The target is a TfoX/Sxy family transcriptional regulator of competence genes from Actinomycetes.

Target sequence: MTGSRALADHVLDLLGPRSDVGLAPFFGGWSLRHRGRQVGIVMDTVYARVDLAHRDTWYDNGSVPFRYTTRGRTVTVEAYWSVPAGALDDPDRLRDLFCGTDHDSPTVPDRPPGVTTARPS

Starting minibinder sequence: SEERRREVLEALQEFMRRALRALFGEEGGEPFDLEYFDQFDDEFLEEILDAIDEMMEYYENDPDFSDEDKLLALAGLYNDIDEYLEERRRRQ

Backbone model:
Amino acid sequence: MTGSRALADHVLDLLGPRSDVGLAPFFGGWSLRHRGRQVGIVMDTVYARVDLAHRDTWYDNGSVPFRYTTRGRTVTVEAYWSVPAGALDDPDRLRDLFCGTDHDSPTVPDRPPGVTTARPS
Amino acid sequence: SEERRREVLEALQEFMRRALRALFGEEGGEPFDLEYFDQFDDEFLEEILDAIDEMMEYYENDPDFSDEDKLLALAGLYNDIDEYLEERRRRQ
């Protein structure tokens, strides 16, 4: 994870200080937060938070969901998808991904930890 | 043991509370406090990792589960504890 800070700093540099995007520590990597909401995470690469309605579009464009492996098993977290490599060096695309007002929604869940049941859509 | 498992699950509940606050808290960047793990020995933290893995497997196999933020918090917590344990062992 030592390289994830350099990648996080790179993203912030391209977004600029007026973006209202900041960093917070996140489980061996970094959280990208815009106006108090987690809009992305930085681990082995940059992942953007994606509305469930748009997952197929990200898949079709070659992005992958965040995955982690424990004891030979892979768990997939489908709310976060890899940012395409072309976007990682493009300030306008990064601003669209992380600073867009059209994608703003409440990010703080009401659900207490340990609640396991929700109906799939 | 039953007592030990209860202790592990209670600690995991607190780890999850802290993780969710770090991810979704209103403070804008409140860090997850990794030094919080200093109070637990390696064997206990390994049992926490096992409990997290069981929870993620349970949710992965539950067709009604849809709380991806909770799953992200579990995965992130696993990664942090695993890295913390590896770092602690390198010092030995």
């Amino acid at each position: 994870m030592t390289g994830s800070r350099a990648l996080a700093d790179h993203v912030l540099d391209l977004l600029g200080p007026r973006s209202d995007v900041g960093l917070a520590p996140f489980f061996g990597g970094w959280s990208l937060r815009h106006r108090g909401r987690q809009v992305g995470i930085v681990m082995d690469t940059v992942y953007a938070r994606v509305d469930l309605a748009h997952r197929d579009t990200w898949y079709d464009n070659g992005s992958v969901p965040f995955r982690y492996t424990t004891r030979g098993r892979t768990v997939t977290v489908e709310a976060y998808w890899s940012v395409p490599a072309g976007a990682l060096d493009d300030p306008d695309r990064l601003r669209d991904l992380f600073c867009g007002t059209d994608h703003d929604s409440p990010t703080v869940p009401d659900r207490p930890p340990g609640v396991t049941t929700a109906r799939p859509s | 043991s039953e007592e030990r498992r209860r202790e592990v699950l209670e600690a995991l509940q607190e780890f999850m509370r802290r993780a969710l606050r770090a991810l979704f808290g209103e403070e804008g960047g409140e860090p997850f406090d990794l030094e919080y793990f200093d109070q637990f020995d390696d064997e206990f933290l390994e049992e926490i990792l096992d409990a997290i893995d069981e929870m993620m497997e349970y949710y992965e196999n539950d067709p009604d589960f849809s709380d991806e933020d909770k799953l992200l918090a579990l995965a992130g917590l696993y990664n942090d504890i695993d890295e913390y344990l590896e770092e602690r062992r390198r010092r030995q």

All structures and binding outcomes here are computed predictions, with no experiment behind them.

Problem: Does mutating the binder's glutamate 60 to serine and aspartate 80 to isoleucine weaken the interaction?

Solution: No, the predicted interaction is essentially unaffected, and the starting design stays. Loop position 60 loses its salt bridge to target Arg73. In helix 4, Ile80 still touches target Phe27 but cannot hydrogen-bond to the Gly28 backbone. The binder shifts and its Glu57 meets target Arg73, perhaps compensating.

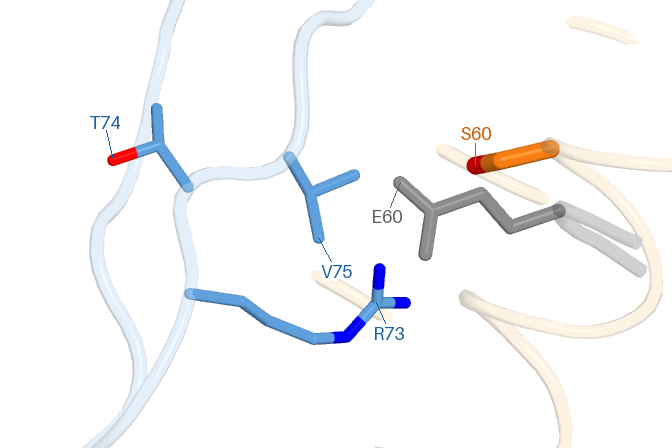
Glutamate 60 (gray) to serine (orange), with target Arg73, Thr74 and Val75 in blue. These views use one predicted model apiece and draw its polar contacts as dashes; a bond that most other predictions lack is treated as absent in the text.

Problem: Would you expect leucine 72 to valine and tyrosine 78 to tryptophan, both in helix 4, to help the binder engage?

Solution: No, they are predicted to hinder engagement. Leu72 rests against target Phe26, Phe66, Val77 and Tyr80, and binder Tyr78 against target Tyr68 and Thr70. The variant cannot be placed reliably. Valine may be too short for its hydrophobic patch, or tryptophan too bulky.

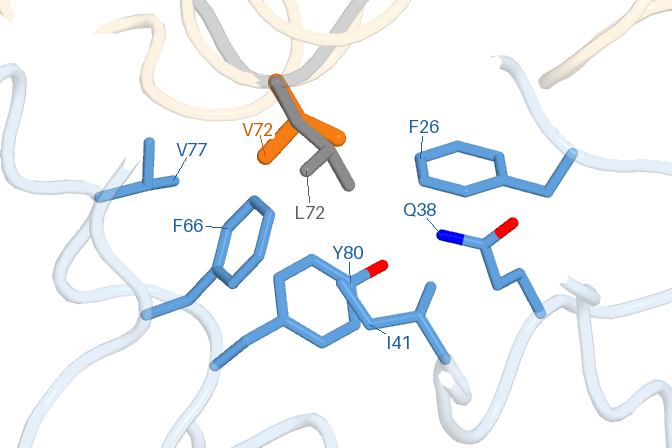
Leucine 72 to valine, near target Phe26, Phe66, Val77 and Tyr80.

Problem: What is the predicted effect of glutamate 68 to lysine on binding?

Solution: Negative. Binder Glu68, in helix 4, lies near the like charge of target Glu78, so lysine looks attractive. However, the glutamate also hydrogen-bonds to that residue's backbone and touches target Ala79. Lysine yields no dependable pose, suggesting that this fit matters more than charge.

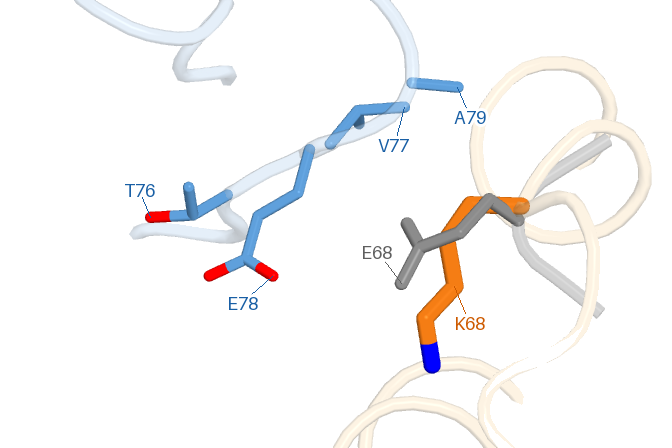
Glutamate 68 to lysine, beside target Thr76 through Ala79.

Problem: True or false: with aspartate 64 to isoleucine and leucine 77 to aspartate, the variant binds less tightly than the best design so far.

Solution: True, predicted binding is weaker, and the pose is uncertain. Loop residue Asp64 only grazes target Thr117, whereas Leu77 in helix 4 leans on target Phe27. Putting a charge against that ring is a plausible cost.

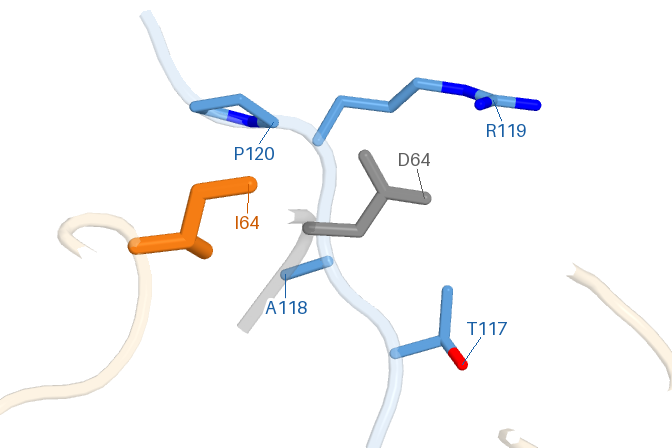
Aspartate 64 to isoleucine, overlaid on the earlier pose near target Thr117 through Pro120.

Problem: Does the variant with phenylalanine 24 to alanine and phenylalanine 65 to methionine bind less or more avidly?

Solution: Far more avidly, by prediction, and both mutations carry forward. Phe65 in helix 4 has no stable contact, but flexible Met65 settles against target Asp51, Leu52 and Ala79. As the binder shifts, its Glu68 gains target Leu52 and a hydrogen bond to the Ala79 backbone. Position 24 in helix 1 stays marginal, though its share cannot be separated.

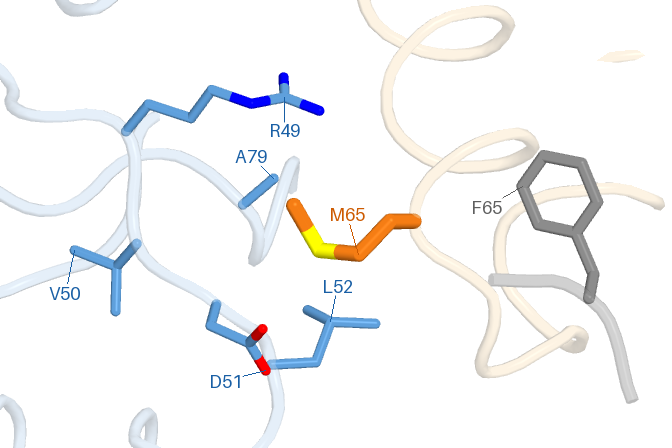
Phenylalanine 65 to methionine, with the old binder overlaid on the new pose near target Asp51, Leu52 and Ala79.

Problem: Do aspartate 53 to proline and glutamate 60 to tyrosine weaken the interaction?

Solution: Yes, the modelled interaction weakens greatly, with no trustworthy pose. Both acids form salt bridges to target Arg73, and Glu60 also contacts target Val75 and the Thr76 backbone. Neither replacement is charged, and proline may also distort helix 3.

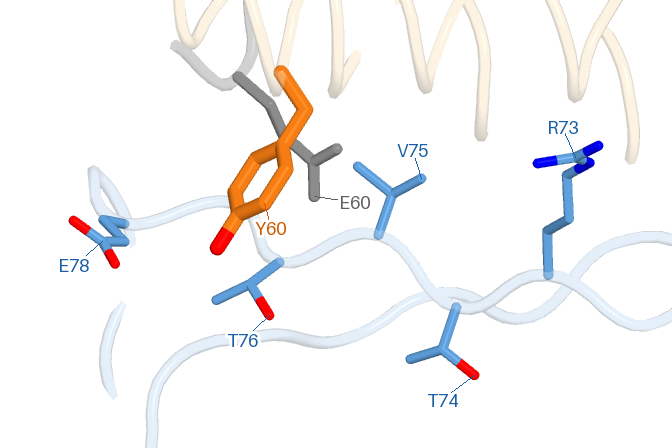
Glutamate 60 to tyrosine, near target Arg73, Val75 and Thr76.

Problem: Would you expect glycine 25 to tryptophan and leucine 72 to tryptophan to help?

Solution: No, they are expected to hinder engagement severely. Unlike glycine, loop residue Trp25 reaches target Arg37, Gln38 and Arg49, while Trp72 covers more of the hydrophobic patch. Yet the binder moves, losing contact with target Val75 and a salt bridge to Arg71. The bulk may force a poorer overall fit.

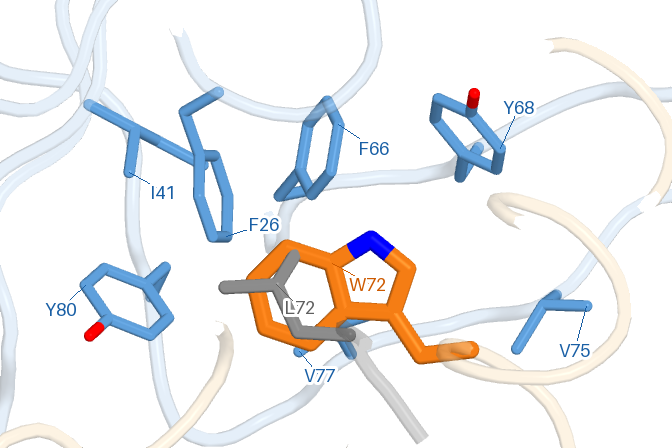
Leucine 72 to tryptophan, among target Phe26, Ile41, Phe66, Tyr68 and Tyr80.

Problem: What is the effect of glutamate 68 to leucine with leucine 72 to lysine?

Solution: Negative, and the predicted loss is large. No convincing pose emerges. Leucine cannot reproduce the side-chain hydrogen bonds to the backbone of target Glu78 and Ala79, and lysine would bring a charge among target Phe26, Phe66 and Tyr80. Either could be responsible.

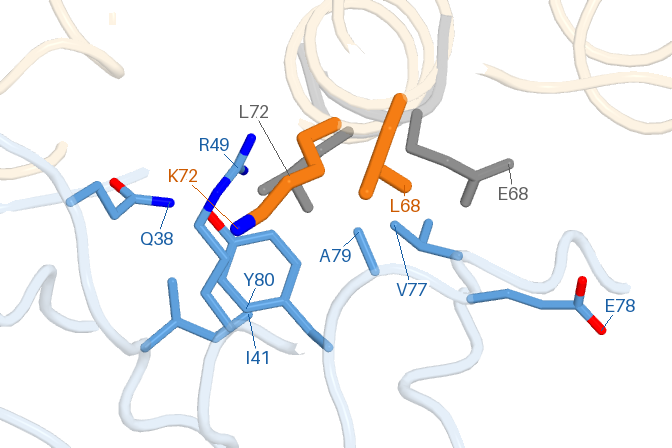
Glutamate 68 to leucine and leucine 72 to lysine, overlaid on the earlier pose near target Ile41, Glu78, Ala79 and Tyr80.

Problem: True or false: aspartate 53 to histidine with glutamate 60 to tyrosine loosens binding.

Solution: True, computed binding is much weaker, and placement is unreliable. Both acidic partners of target Arg73 disappear again, this time without proline. That points toward the salt bridges, although tyrosine, common to both variants, could itself be harmful.

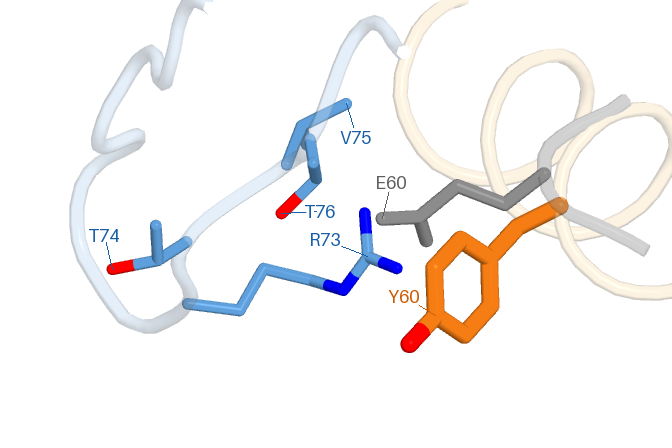
Glutamate 60 to tyrosine, overlaid on the earlier pose beside target Arg73 through Thr76.

Problem: Is binding less or more avid with glutamate 57 to aspartate and asparagine 79 to proline?

Solution: Far less avid, as modelled, with no settled pose. Glu57 in helix 3 merely brushes target Arg73, but binder Asn79 lies against target Tyr68 and hydrogen-bonds to it through its own backbone. Proline probably disrupts this stretch of helix 4.

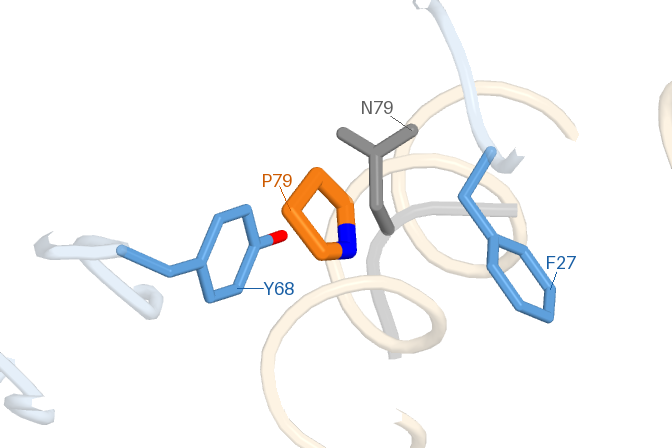
Asparagine 79 to proline, overlaid on the earlier pose near target Phe27 and Tyr68.

Problem: Do methionine 16 to arginine and glutamate 46 to methionine weaken the interaction?

Solution: No, the predicted interaction tightens, and both are kept. Position 16 in helix 1 has no lasting contact either way, and position 46 in helix 3 gives up its salt bridge to target Arg71. These local changes do not explain the gain. It may be indirect: binder Arg18 now meets target Phe27, and binder Ala22 meets target Phe26 and Phe27.

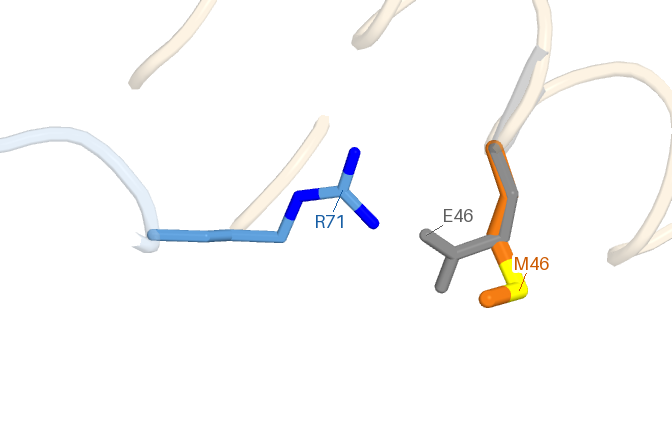
Glutamate 46 to methionine, with the old binder overlaid on the new pose near target Arg71.

Problem: Would you expect proline 63 to glutamate to help the binder engage?

Solution: Yes, it is predicted to help, and it carries forward. The loop proline makes no consistent contact, while glutamate forms a salt bridge to target Arg55, apparently outweighing repulsion from target Glu78. Binder Met65 also picks up target Val50.

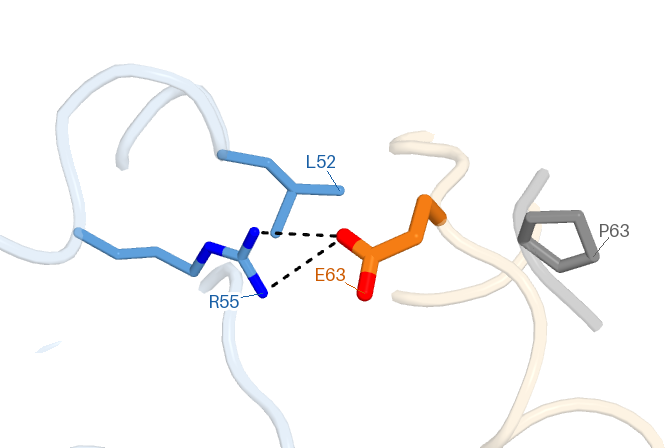
Proline 63 to glutamate, near target Leu52 and Arg55.

Problem: What is the computed effect of glutamate 27 to serine and glutamate 30 to proline, both in a loop?

Solution: Negative. Binder position 27 stays off the interface, while Pro30 nestles against target Pro25, Phe26 and Phe27, where glutamate hardly reaches. Binder Ala19 replaces Arg18 against target Phe27. The contacts offer no clear reason for the decline.

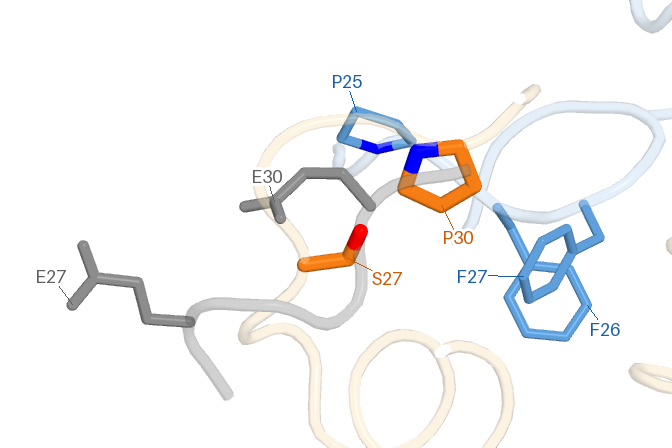
Glutamate 30 to proline and glutamate 27 to serine, with target Pro25, Phe26 and Phe27.

Problem: True or false: the variant with glutamate 63 to leucine and aspartate 64 to isoleucine binds less tightly than the best design so far.

Solution: True, it is predicted to bind far less tightly. Neither hydrophobic loop residue finds a steady partner, and the salt bridge to target Arg55 vanishes, a likely contributor. Binder Arg18 and Ala22 also leave target Phe27.

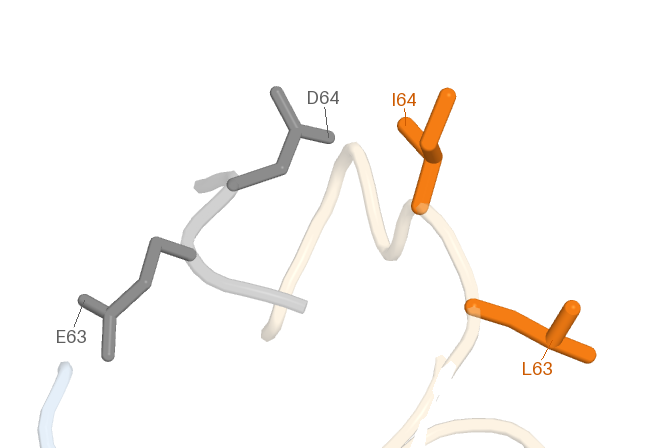
Glutamate 63 to leucine and aspartate 64 to isoleucine, with the old binder overlaid on the new pose and no target residue close enough to draw.

Problem: Can you tell whether leucine 72 to histidine with asparagine 79 to leucine makes binding less or more avid?

Solution: Much less avid, by computation, and the pose is unresolved. Histidine is probably too polar for the target patch around Phe26, Ile41 and Phe66. Binder Asn79 touches target Tyr68 and hydrogen-bonds to the Met1 backbone, a bond leucine's side chain cannot make.

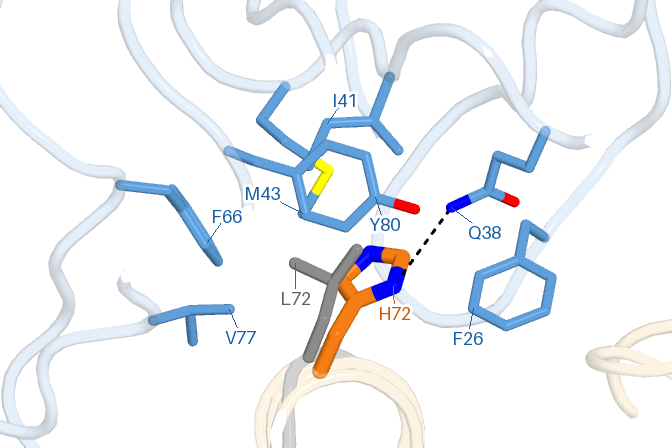
Leucine 72 to histidine, among target Phe26, Ile41, Phe66, Val77 and Tyr80.

Problem: Do glutamate 57 to aspartate and alanine 73 to proline weaken the interaction?

Solution: Yes, the predicted interaction weakens sharply. Asp57 gains a salt bridge to target Arg73, but Pro73 loses alanine's contact with target Phe26. The binder shifts, pulling its Arg18 and Ala22 off the target's aromatic loop. Proline in helix 4 is again suspect, though Asp57 accompanies it both times.

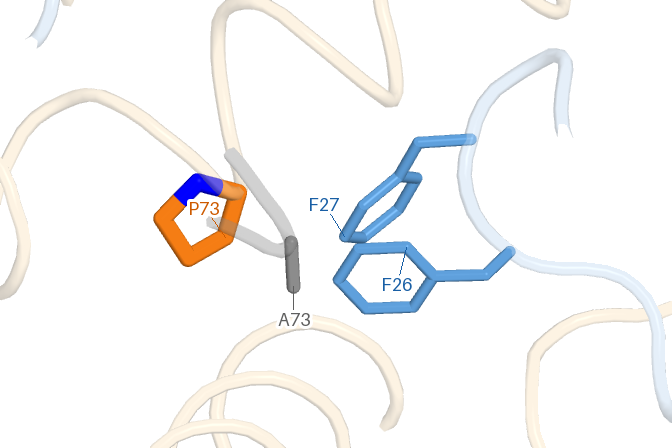
Alanine 73 to proline, beside target Phe26 and Phe27.

Problem: Would you expect leucine 23 to alanine and glutamate 68 to glutamine to help?

Solution: Yes, modelled engagement improves, and both are kept. Gln68 preserves the hydrogen bonds to the backbone of target Glu78 and Ala79, probably with less repulsion. Ala23 in helix 1 gives up target Phe26 and Arg33, while binder Asp53 gains a hydrogen bond to target Thr70. Neither mutation is tested alone.

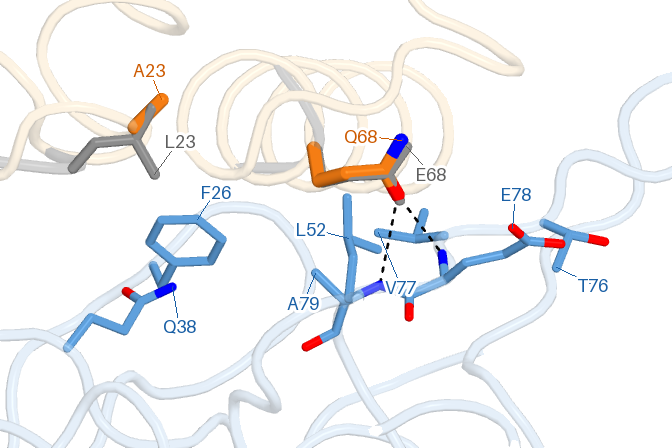
Glutamate 68 to glutamine and leucine 23 to alanine, with target Phe26, Leu52, Glu78 and Ala79.

This last variant is the best overall, with a confidently modelled interface and far better predicted binding than the start. It carries Arg16, Ala23, Ala24, Met46, Glu63, Met65 and Gln68.

Final sequence: SEERRREVLEALQEFRRRALRAAAGEEGGEPFDLEYFDQFDDEFLMEILDAIDEMMEYYENDEDMSDQDKLLALAGLYNDIDEYLEERRRRQ

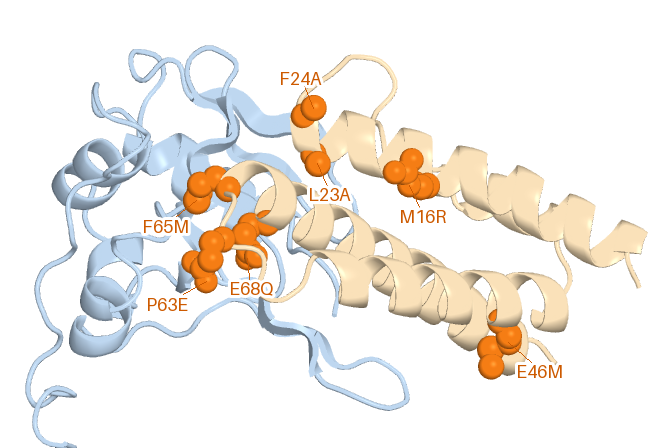
The final complex, with the target pale blue, the binder pale orange and mutated side chains as orange spheres.

The predictions favor an interface carried by helix 4. It presents a medium-sized hydrophobic Leu72 to target Phe26, Ile41, Phe66 and Tyr80, a nonpolar Leu77 to target Phe27, and a flexible Met65 to target Leu52 and Ala79. Binder position 68 appears to suit a neutral amide that bonds to the target backbone, while binder Tyr78 and Asn79 cover target Tyr68. Around this core, the predictions favor acids at binder positions 53 and 60 for target Arg73, and at 63 for target Arg55.

They disfavor lysine at binder position 68. With less certainty, because the mutations come in pairs, they also disfavor proline in helices 3 and 4, charge at 77, removing both acids facing target Arg73, and smaller, bulkier or polar replacements for Leu72.